Side-chain requirements for an antibody Fv against an anti-sigma factor antagonist

A largely helical surface, on which glycine, alanine and serine lie beside branched hydrocarbon side chains and a few acids, poses a mixed chemical problem. A binder must cover the nonpolar groups closely while leaving the polar ones with partners or access to water. The site examined here was of this kind and belonged to an anti-sigma factor antagonist from Planctomycetota. All structures and changes in binding were predicted by computation, and none was confirmed by measurement.

Target sequence: MQKRRVKMAGLKIRMKKLGDGAVLLVVSGYLDAHTFEEMEKVMERLFDANIYKIIVDMSQLSYISSAGAGVFISKVGQATENGGNIVFLRPSEPVMEVFDLLGLTQIFPIVYSEKEALAQFGLAP

Starting Fv: VH: QITLKESGPTLVKPTQTLTLTCTFSGFSLSTYGVLVSWIRQPPGKALEWLASIFWSDFKIYNPSLKSRLTVTKDTSKNQVVLTMTNMDPVDTATYYCARRSLDEPFYWGQGTLVTVSS VL: DIQMTQSPSSLSTSVGDRVTITCRASQDIKGLLAWYQQKPGKAPKLLIYDATKLQSGVASRFSGSGSGTDFTFTISSLQPEDVATYFCQQYNLVSITFGQGTKLEIK

Modelled complex:
Amino acid sequence: MQKRRVKMAGLKIRMKKLGDGAVLLVVSGYLDAHTFEEMEKVMERLFDANIYKIIVDMSQLSYISSAGAGVFISKVGQATENGGNIVFLRPSEPVMEVFDLLGLTQIFPIVYSEKEALAQFGLAP
Amino acid sequence: QITLKESGPTLVKPTQTLTLTCTFSGFSLSTYGVLVSWIRQPPGKALEWLASIFWSDFKIYNPSLKSRLTVTKDTSKNQVVLTMTNMDPVDTATYYCARRSLDEPFYWGQGTLVTVSS
Amino acid sequence: DIQMTQSPSSLSTSVGDRVTITCRASQDIKGLLAWYQQKPGKAPKLLIYDATKLQSGVASRFSGSGSGTDFTFTISSLQPEDVATYFCQQYNLVSITFGQGTKLEIK
């Protein structure tokens, strides 16, 4: 019954379609070495559906590690080569410290409102 | 044990294209989180980063040299290849490849000296 | 683009002396700083990573300190085998830059 406890802290991903090949992912919990594969699978499903414009809402993300952040590094090339991008929305201060440590602020747009996130893809609020 | 070895020509004429191969063992570039970088050092000067290639085939280049550089990998051969076009005598340097992961510092190859002269 | 400024460019001192070398980053690098030793004809040898952490197998006379933009490398008591060039490196995933180096000699 308790095999889910092998996962330790969990990751939850909710998806909202935005039209024009764009989606919003609302991420909560822990994105780390134990959970990154869940994010990886979601990203792969989006690419299989030719969705390359991805907003990742991190407002409810409690923790990210370098291993967790690696998923976005692994996927950004395919997104941009297909005319899209990965945009981070509302990362917390602790998450931003990890992004700064890894230099991810030089690769990924980071925004703090849905309006700004939509503007990254030329979408109207 | 992680090891890396650079191979390729030691003498290149101006305007020619340099191709260097990094052959490594003790790790795979298909492993999540692993990257290999090329770094050079002109005689008596500071080290200069050239390019990195990630396990996902994501690549980043030193912006000042990007138009001249290409990095590729062959994971089945445990190799990374650097190509640098339009070589000039100022490109004379020892060229290194180095491996790291997201959480680890570099493990360096022994380096290979490339001289660019007529 | 993150520039690393290292000083001094050269240093000559005596066996047993304390050696101090500094690096300054053009912006906050969050402690992603390594110190290397390089002898002629050899690849760099990692001594200190994450600004303060001693690499396995490295003598305890080597240490690093600092945060933000200002970093210091120290040899507590110089030994003859420490004659080398020392340099710093900042190393986030997308930008890697090196200090100019400090050539260390014994009087």

Residues are numbered sequentially along each chain, and those of the binder are marked VH or VL. In the starting model, VH Tyr32 lay against target Phe36, Ala67 and Gly70, while CDR-H2 covered target Gly70, Ile73, Ser74, Val76 and Ile107. CDR-H3 met target Ser66, and the VL loops engaged the stretch from target Asp100 to Ile107. Each trial modified the current lead, initially this starting design.

Trial 1. Relative to the current lead, glycine in place of VH Asp103 together with isoleucine in place of VL Leu93 made the Fv a far poorer predicted binder. The CDR-H3 aspartate had hydrogen-bonded to target Ser66, while the CDR-L3 leucine had rested against target Leu102 and shared a backbone hydrogen bond with it. The variant could not be placed reliably on the target. Either removal of the carboxylate or branching near the backbone could have been responsible, and neither substitution was kept.

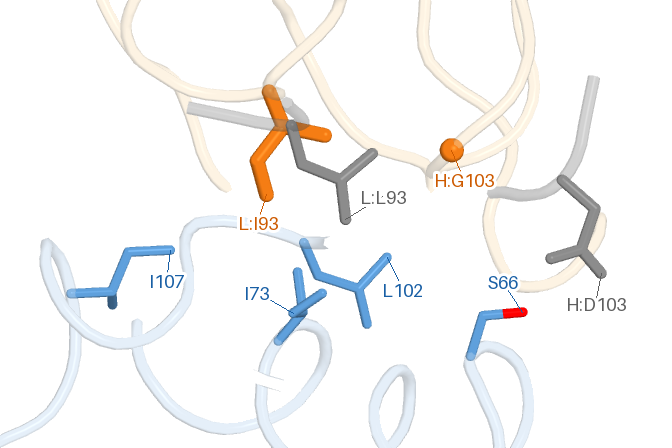
Glycine in place of VH Asp103 and isoleucine in place of VL Leu93, overlaid on the earlier pose, with old side chains gray, new ones orange, and target Ser66, Ile73, Leu102 and Ile107 blue. Each close-up shows one of several predicted models, with close polar atoms joined by dashes; the text follows the consensus of the predictions, so the two can differ.

Trial 2. Isoleucine in place of VL Gly31 was examined, and the prediction was essentially unchanged binding. Neither residue made a persistent target contact from this CDR-L1 position, so the added hydrocarbon apparently had nothing to bury itself against. Glycine was retained.

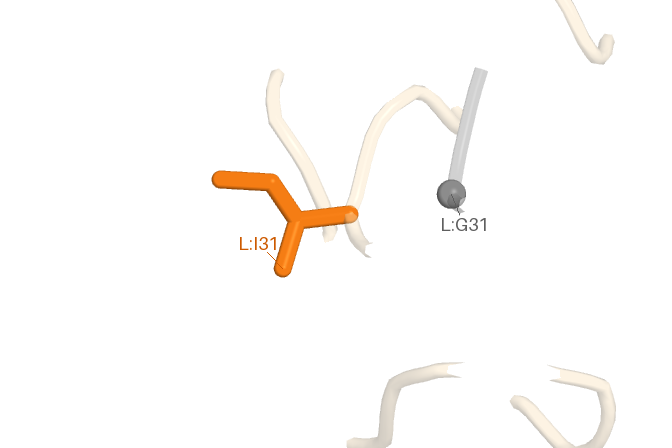
Isoleucine in place of VL Gly31, with no target residue near enough to be drawn.

Trial 3. With glutamine in place of VH Trp55, the Fv was expected to bind far worse. This CDR-H2 tryptophan had covered target Gly70 and Ser74, whereas the variant had no dependable bound arrangement. Glycine leaves a helix backbone exposed to a broad, flat ring, and a flexible amide probably could not supply the same cover. The substitution was discarded.

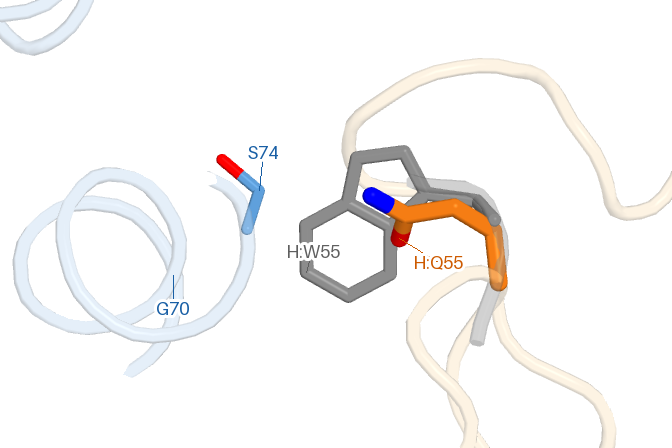
Glutamine in place of VH Trp55, beside target Gly70 and Ser74.

Trial 4. The variant with valine in place of VH Trp55 and leucine in place of VH Asp103 was computed to bind much less tightly than the current lead. It lacked both the ring over target Gly70 and Ser74 and the hydrogen-bond acceptor for target Ser66, and its position on the target was uncertain. The two effects could not be separated, and both substitutions were dropped.

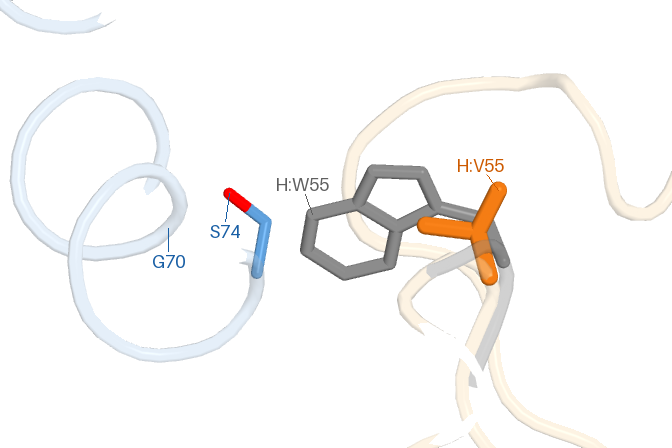
Valine in place of VH Trp55, overlaid on the earlier pose with target Gly70 and Ser74.

Trial 5. For aspartate in place of VH Ser30, predicted binding held steady. This CDR-H1 position had no lasting contact with the target before or after, so the new charge presumably remained in water. Serine stayed.

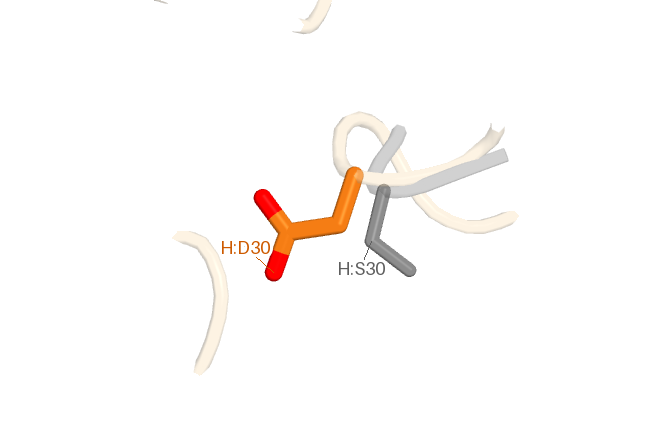
Aspartate in place of VH Ser30, with no target residue within drawing range.

Trial 6. Asparagine in place of VL Val94 made the Fv a much poorer modelled binder than the current lead. The CDR-L3 valine had fitted against target Gly103, Gln106 and Ile107, but no reliable complex emerged for the variant, which was set aside. An amide is costly to strip of water and probably suited the neighbouring isoleucine poorly.

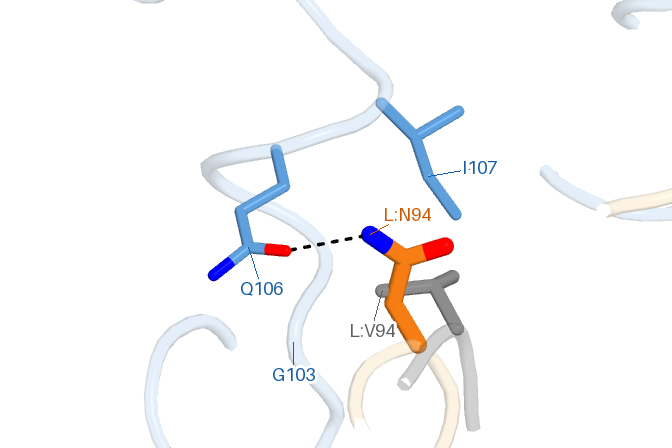
Asparagine in place of VL Val94, with target Gly103, Gln106 and Ile107.

Trial 7. When phenylalanine in place of VL Asn92 was examined, the prediction was sharply reduced binding. The asparagine, also in CDR-L3, had lain against target Leu102 and Gly103, and the variant could not be positioned with any certainty. The ring may have been too bulky where the two backbones approached closely. It was not retained.

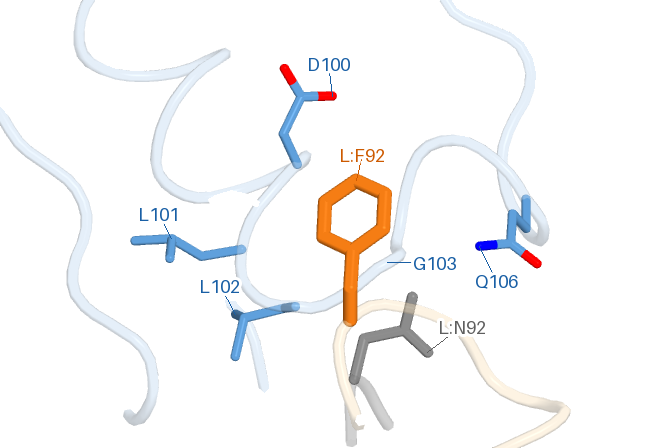
Phenylalanine in place of VL Asn92, overlaid on the earlier pose with target Asp100 to Gly103 and Gln106.

Trial 8. With serine in place of VL Val94, the Fv was expected to bind worse. Serine still met target Gln106 and Ile107 but no longer reached target Gly103. Taken with the asparagine result, this suggested a preference for nonpolar bulk here, and valine remained.

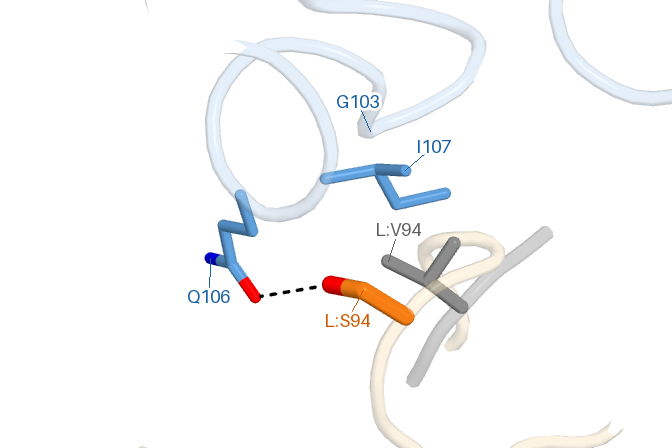
Serine in place of VL Val94, with target Gly103, Gln106 and Ile107.

Trial 9. The variant with glycine in place of VL Asn92 was computed to bind about as tightly as the current lead. Close packing against target Leu102 and Gly103 gave way to glancing contact with target Leu101 and Leu102, implying that the amide had contributed little overall. The substitution was not carried forward.

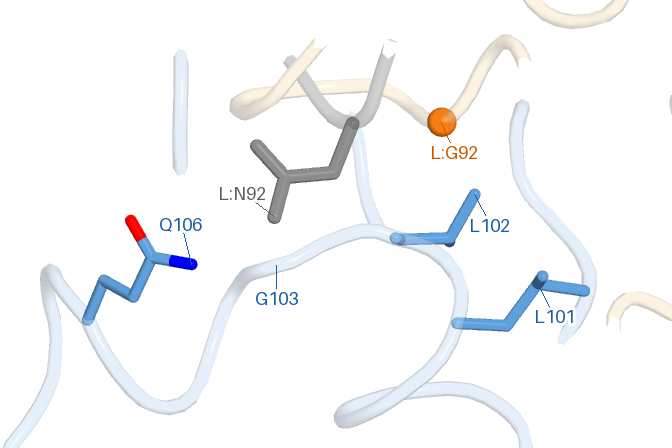
Glycine in place of VL Asn92, with target Leu101, Leu102, Gly103 and Gln106.

Trial 10. For tryptophan in place of VH Leu102, predicted binding deteriorated greatly. Both side chains rested on target Ser66 from CDR-H3, so the contacts did not explain the loss. Crowding by the larger ring was one possibility, and leucine was kept.

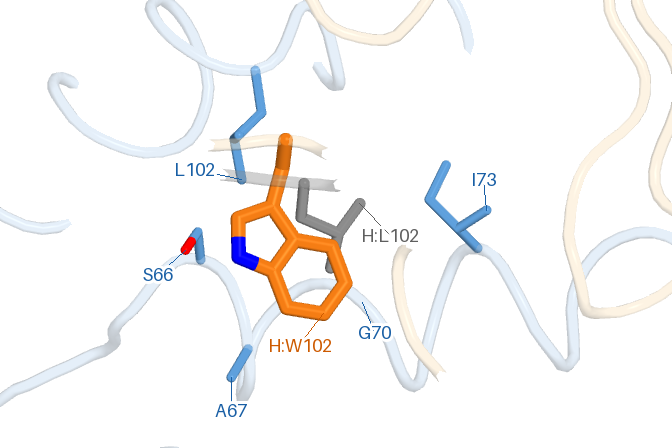
Tryptophan in place of VH Leu102, with target Ser66, Ala67, Gly70, Ile73 and Leu102.

Trial 11. Relative to the current lead, proline in place of VL Asn92 made the Fv a better predicted binder. Where asparagine had sat against target Leu102 and Gly103, proline only grazed these and target Leu101, and VL Val94 lost its contact with target Gly103. Added contact therefore did not account for the gain. Proline may have held CDR-L3 in a suitable shape, being more rigid than glycine or asparagine and smaller than phenylalanine. This variant became the current lead.

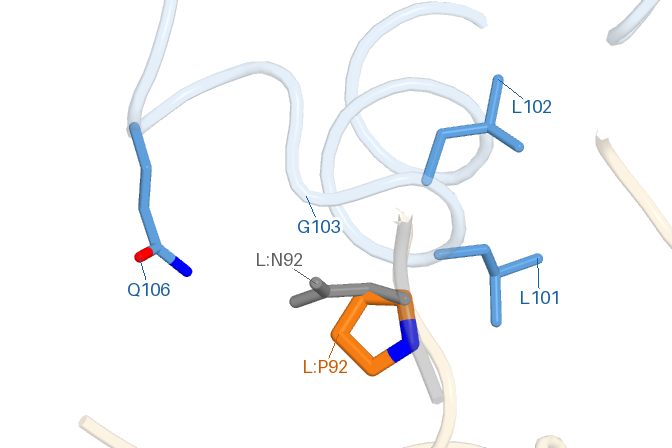
Proline in place of VL Asn92, with target Leu101, Leu102, Gly103 and Gln106.

Trial 12. Tyrosine in place of VL Ser95 was examined and had no appreciable predicted effect on binding. A hydrogen bond from this CDR-L3 position to target Gln106 was exchanged for packing against the same residue. VL Val94 regained target Gly103, while VH Tyr32 lost its packing against target Val71. These changes may have offset one another, and serine was retained.

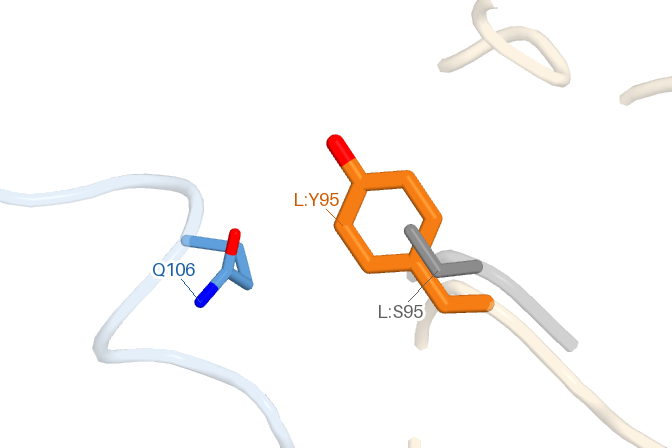
Tyrosine in place of VL Ser95, beside target Gln106.

Trial 13. With glycine in place of VH Ser101 and arginine in place of VL Ile29, the Fv was expected to bind better. The CDR-H3 position made no sustained target contact in either form. In CDR-L1, isoleucine had brushed target Leu101, and arginine also lightly reached target Asp100 and Gln106. VH Phe58 gained packing against target Ile73 and Gly77, while VH Tyr32 lost packing against target Val71, as did VH Trp55 against target Ile73. Charge attraction or a more flexible CDR-H3 could have helped, but neither substitution was isolated. Both were carried forward.

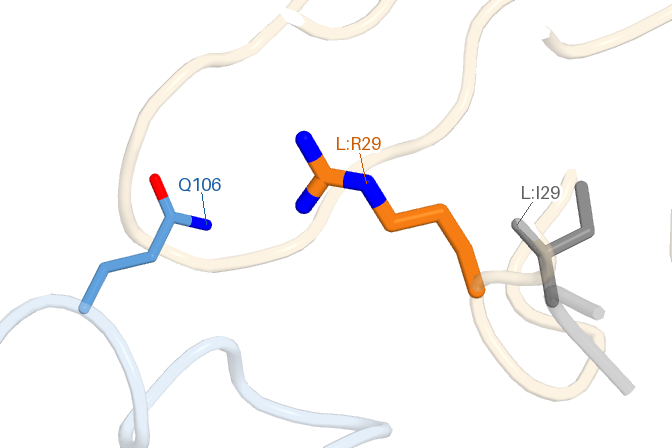
Arginine in place of VL Ile29, with target Gln106.

Trial 14. The variant with isoleucine in place of VL Gly31 was computed to bind more tightly than the current lead. Unlike glycine, isoleucine lightly touched target Leu101. In addition, VL Arg29 settled against target Asp100 in a salt bridge, and VH Tyr32 recovered its packing against target Val71. Because the same substitution had been neutral in trial 2, its benefit seemed to depend on the intervening changes, perhaps through a firmer CDR-L1 that oriented the arginine. It was adopted.

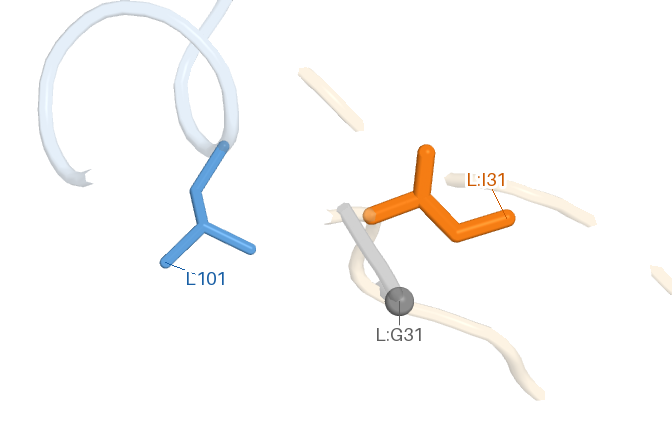
Isoleucine in place of VL Gly31, beside target Leu101.

Trial 15. For serine in place of VH Trp55 combined with leucine in place of VH Asp103, predicted binding deteriorated severely. Serine kept none of the ring's contacts with target Gly70, Ile73 and Ser74. Leucine met target Leu101 and Leu102 but gave up the hydrogen bond and packing at target Ser66. Packing was also lost between VH Tyr32 and target Ala67, VH Leu102 and target Ser66, and VL Lys30 and target Glu97, while VH Asp57 approached the like charge of target Glu81. The new nonpolar contacts apparently could not compensate, although the loss could not be assigned to one substitution. Neither was kept.

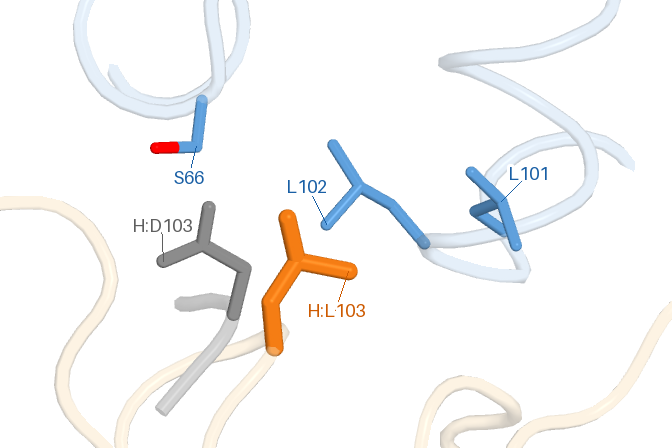
Leucine in place of VH Asp103, with target Ser66, Leu101 and Leu102.

The best design overall was that of trial 14, which carried VH Gly101 and VL Arg29, Ile31 and Pro92. It was predicted to bind far better than the starting Fv, and its interface was modelled with confidence.

Final Fv: VH: QITLKESGPTLVKPTQTLTLTCTFSGFSLSTYGVLVSWIRQPPGKALEWLASIFWSDFKIYNPSLKSRLTVTKDTSKNQVVLTMTNMDPVDTATYYCARRGLDEPFYWGQGTLVTVSS VL: DIQMTQSPSSLSTSVGDRVTITCRASQDRKILLAWYQQKPGKAPKLLIYDATKLQSGVASRFSGSGSGTDFTFTISSLQPEDVATYFCQQYPLVSITFGQGTKLEIK

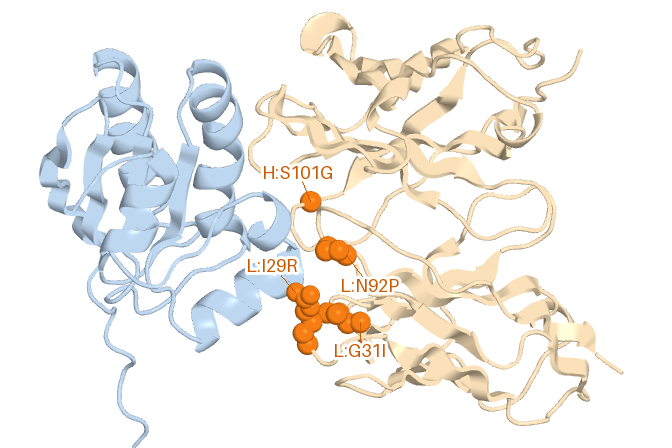
The final complex, with the target pale blue, the binder pale orange and the side chains that differ from the start as orange spheres.

The predictions favored aromatic cover of the target helix around Gly70 and Ser74, with VH Trp55 accompanied by the unvaried VH Tyr32, Phe54 and Phe58. At target Ser66 they favored VH Leu102 and the hydrogen-bonding VH Asp103, and along target Leu102 to Ile107 the aliphatic VL Leu93 and Val94, although VH Asp103 and VL Leu93 were never changed alone. Proline was preferred at VL 92, as was isoleucine at VL 31 in a design that also had glycine at VH 101 and an arginine at VL 29 to pair with target Asp100. The same predictions argued against giving up the ring at VH 55, introducing polar side chains at VL 94, or placing large aromatic residues at VL 92 or VH 102.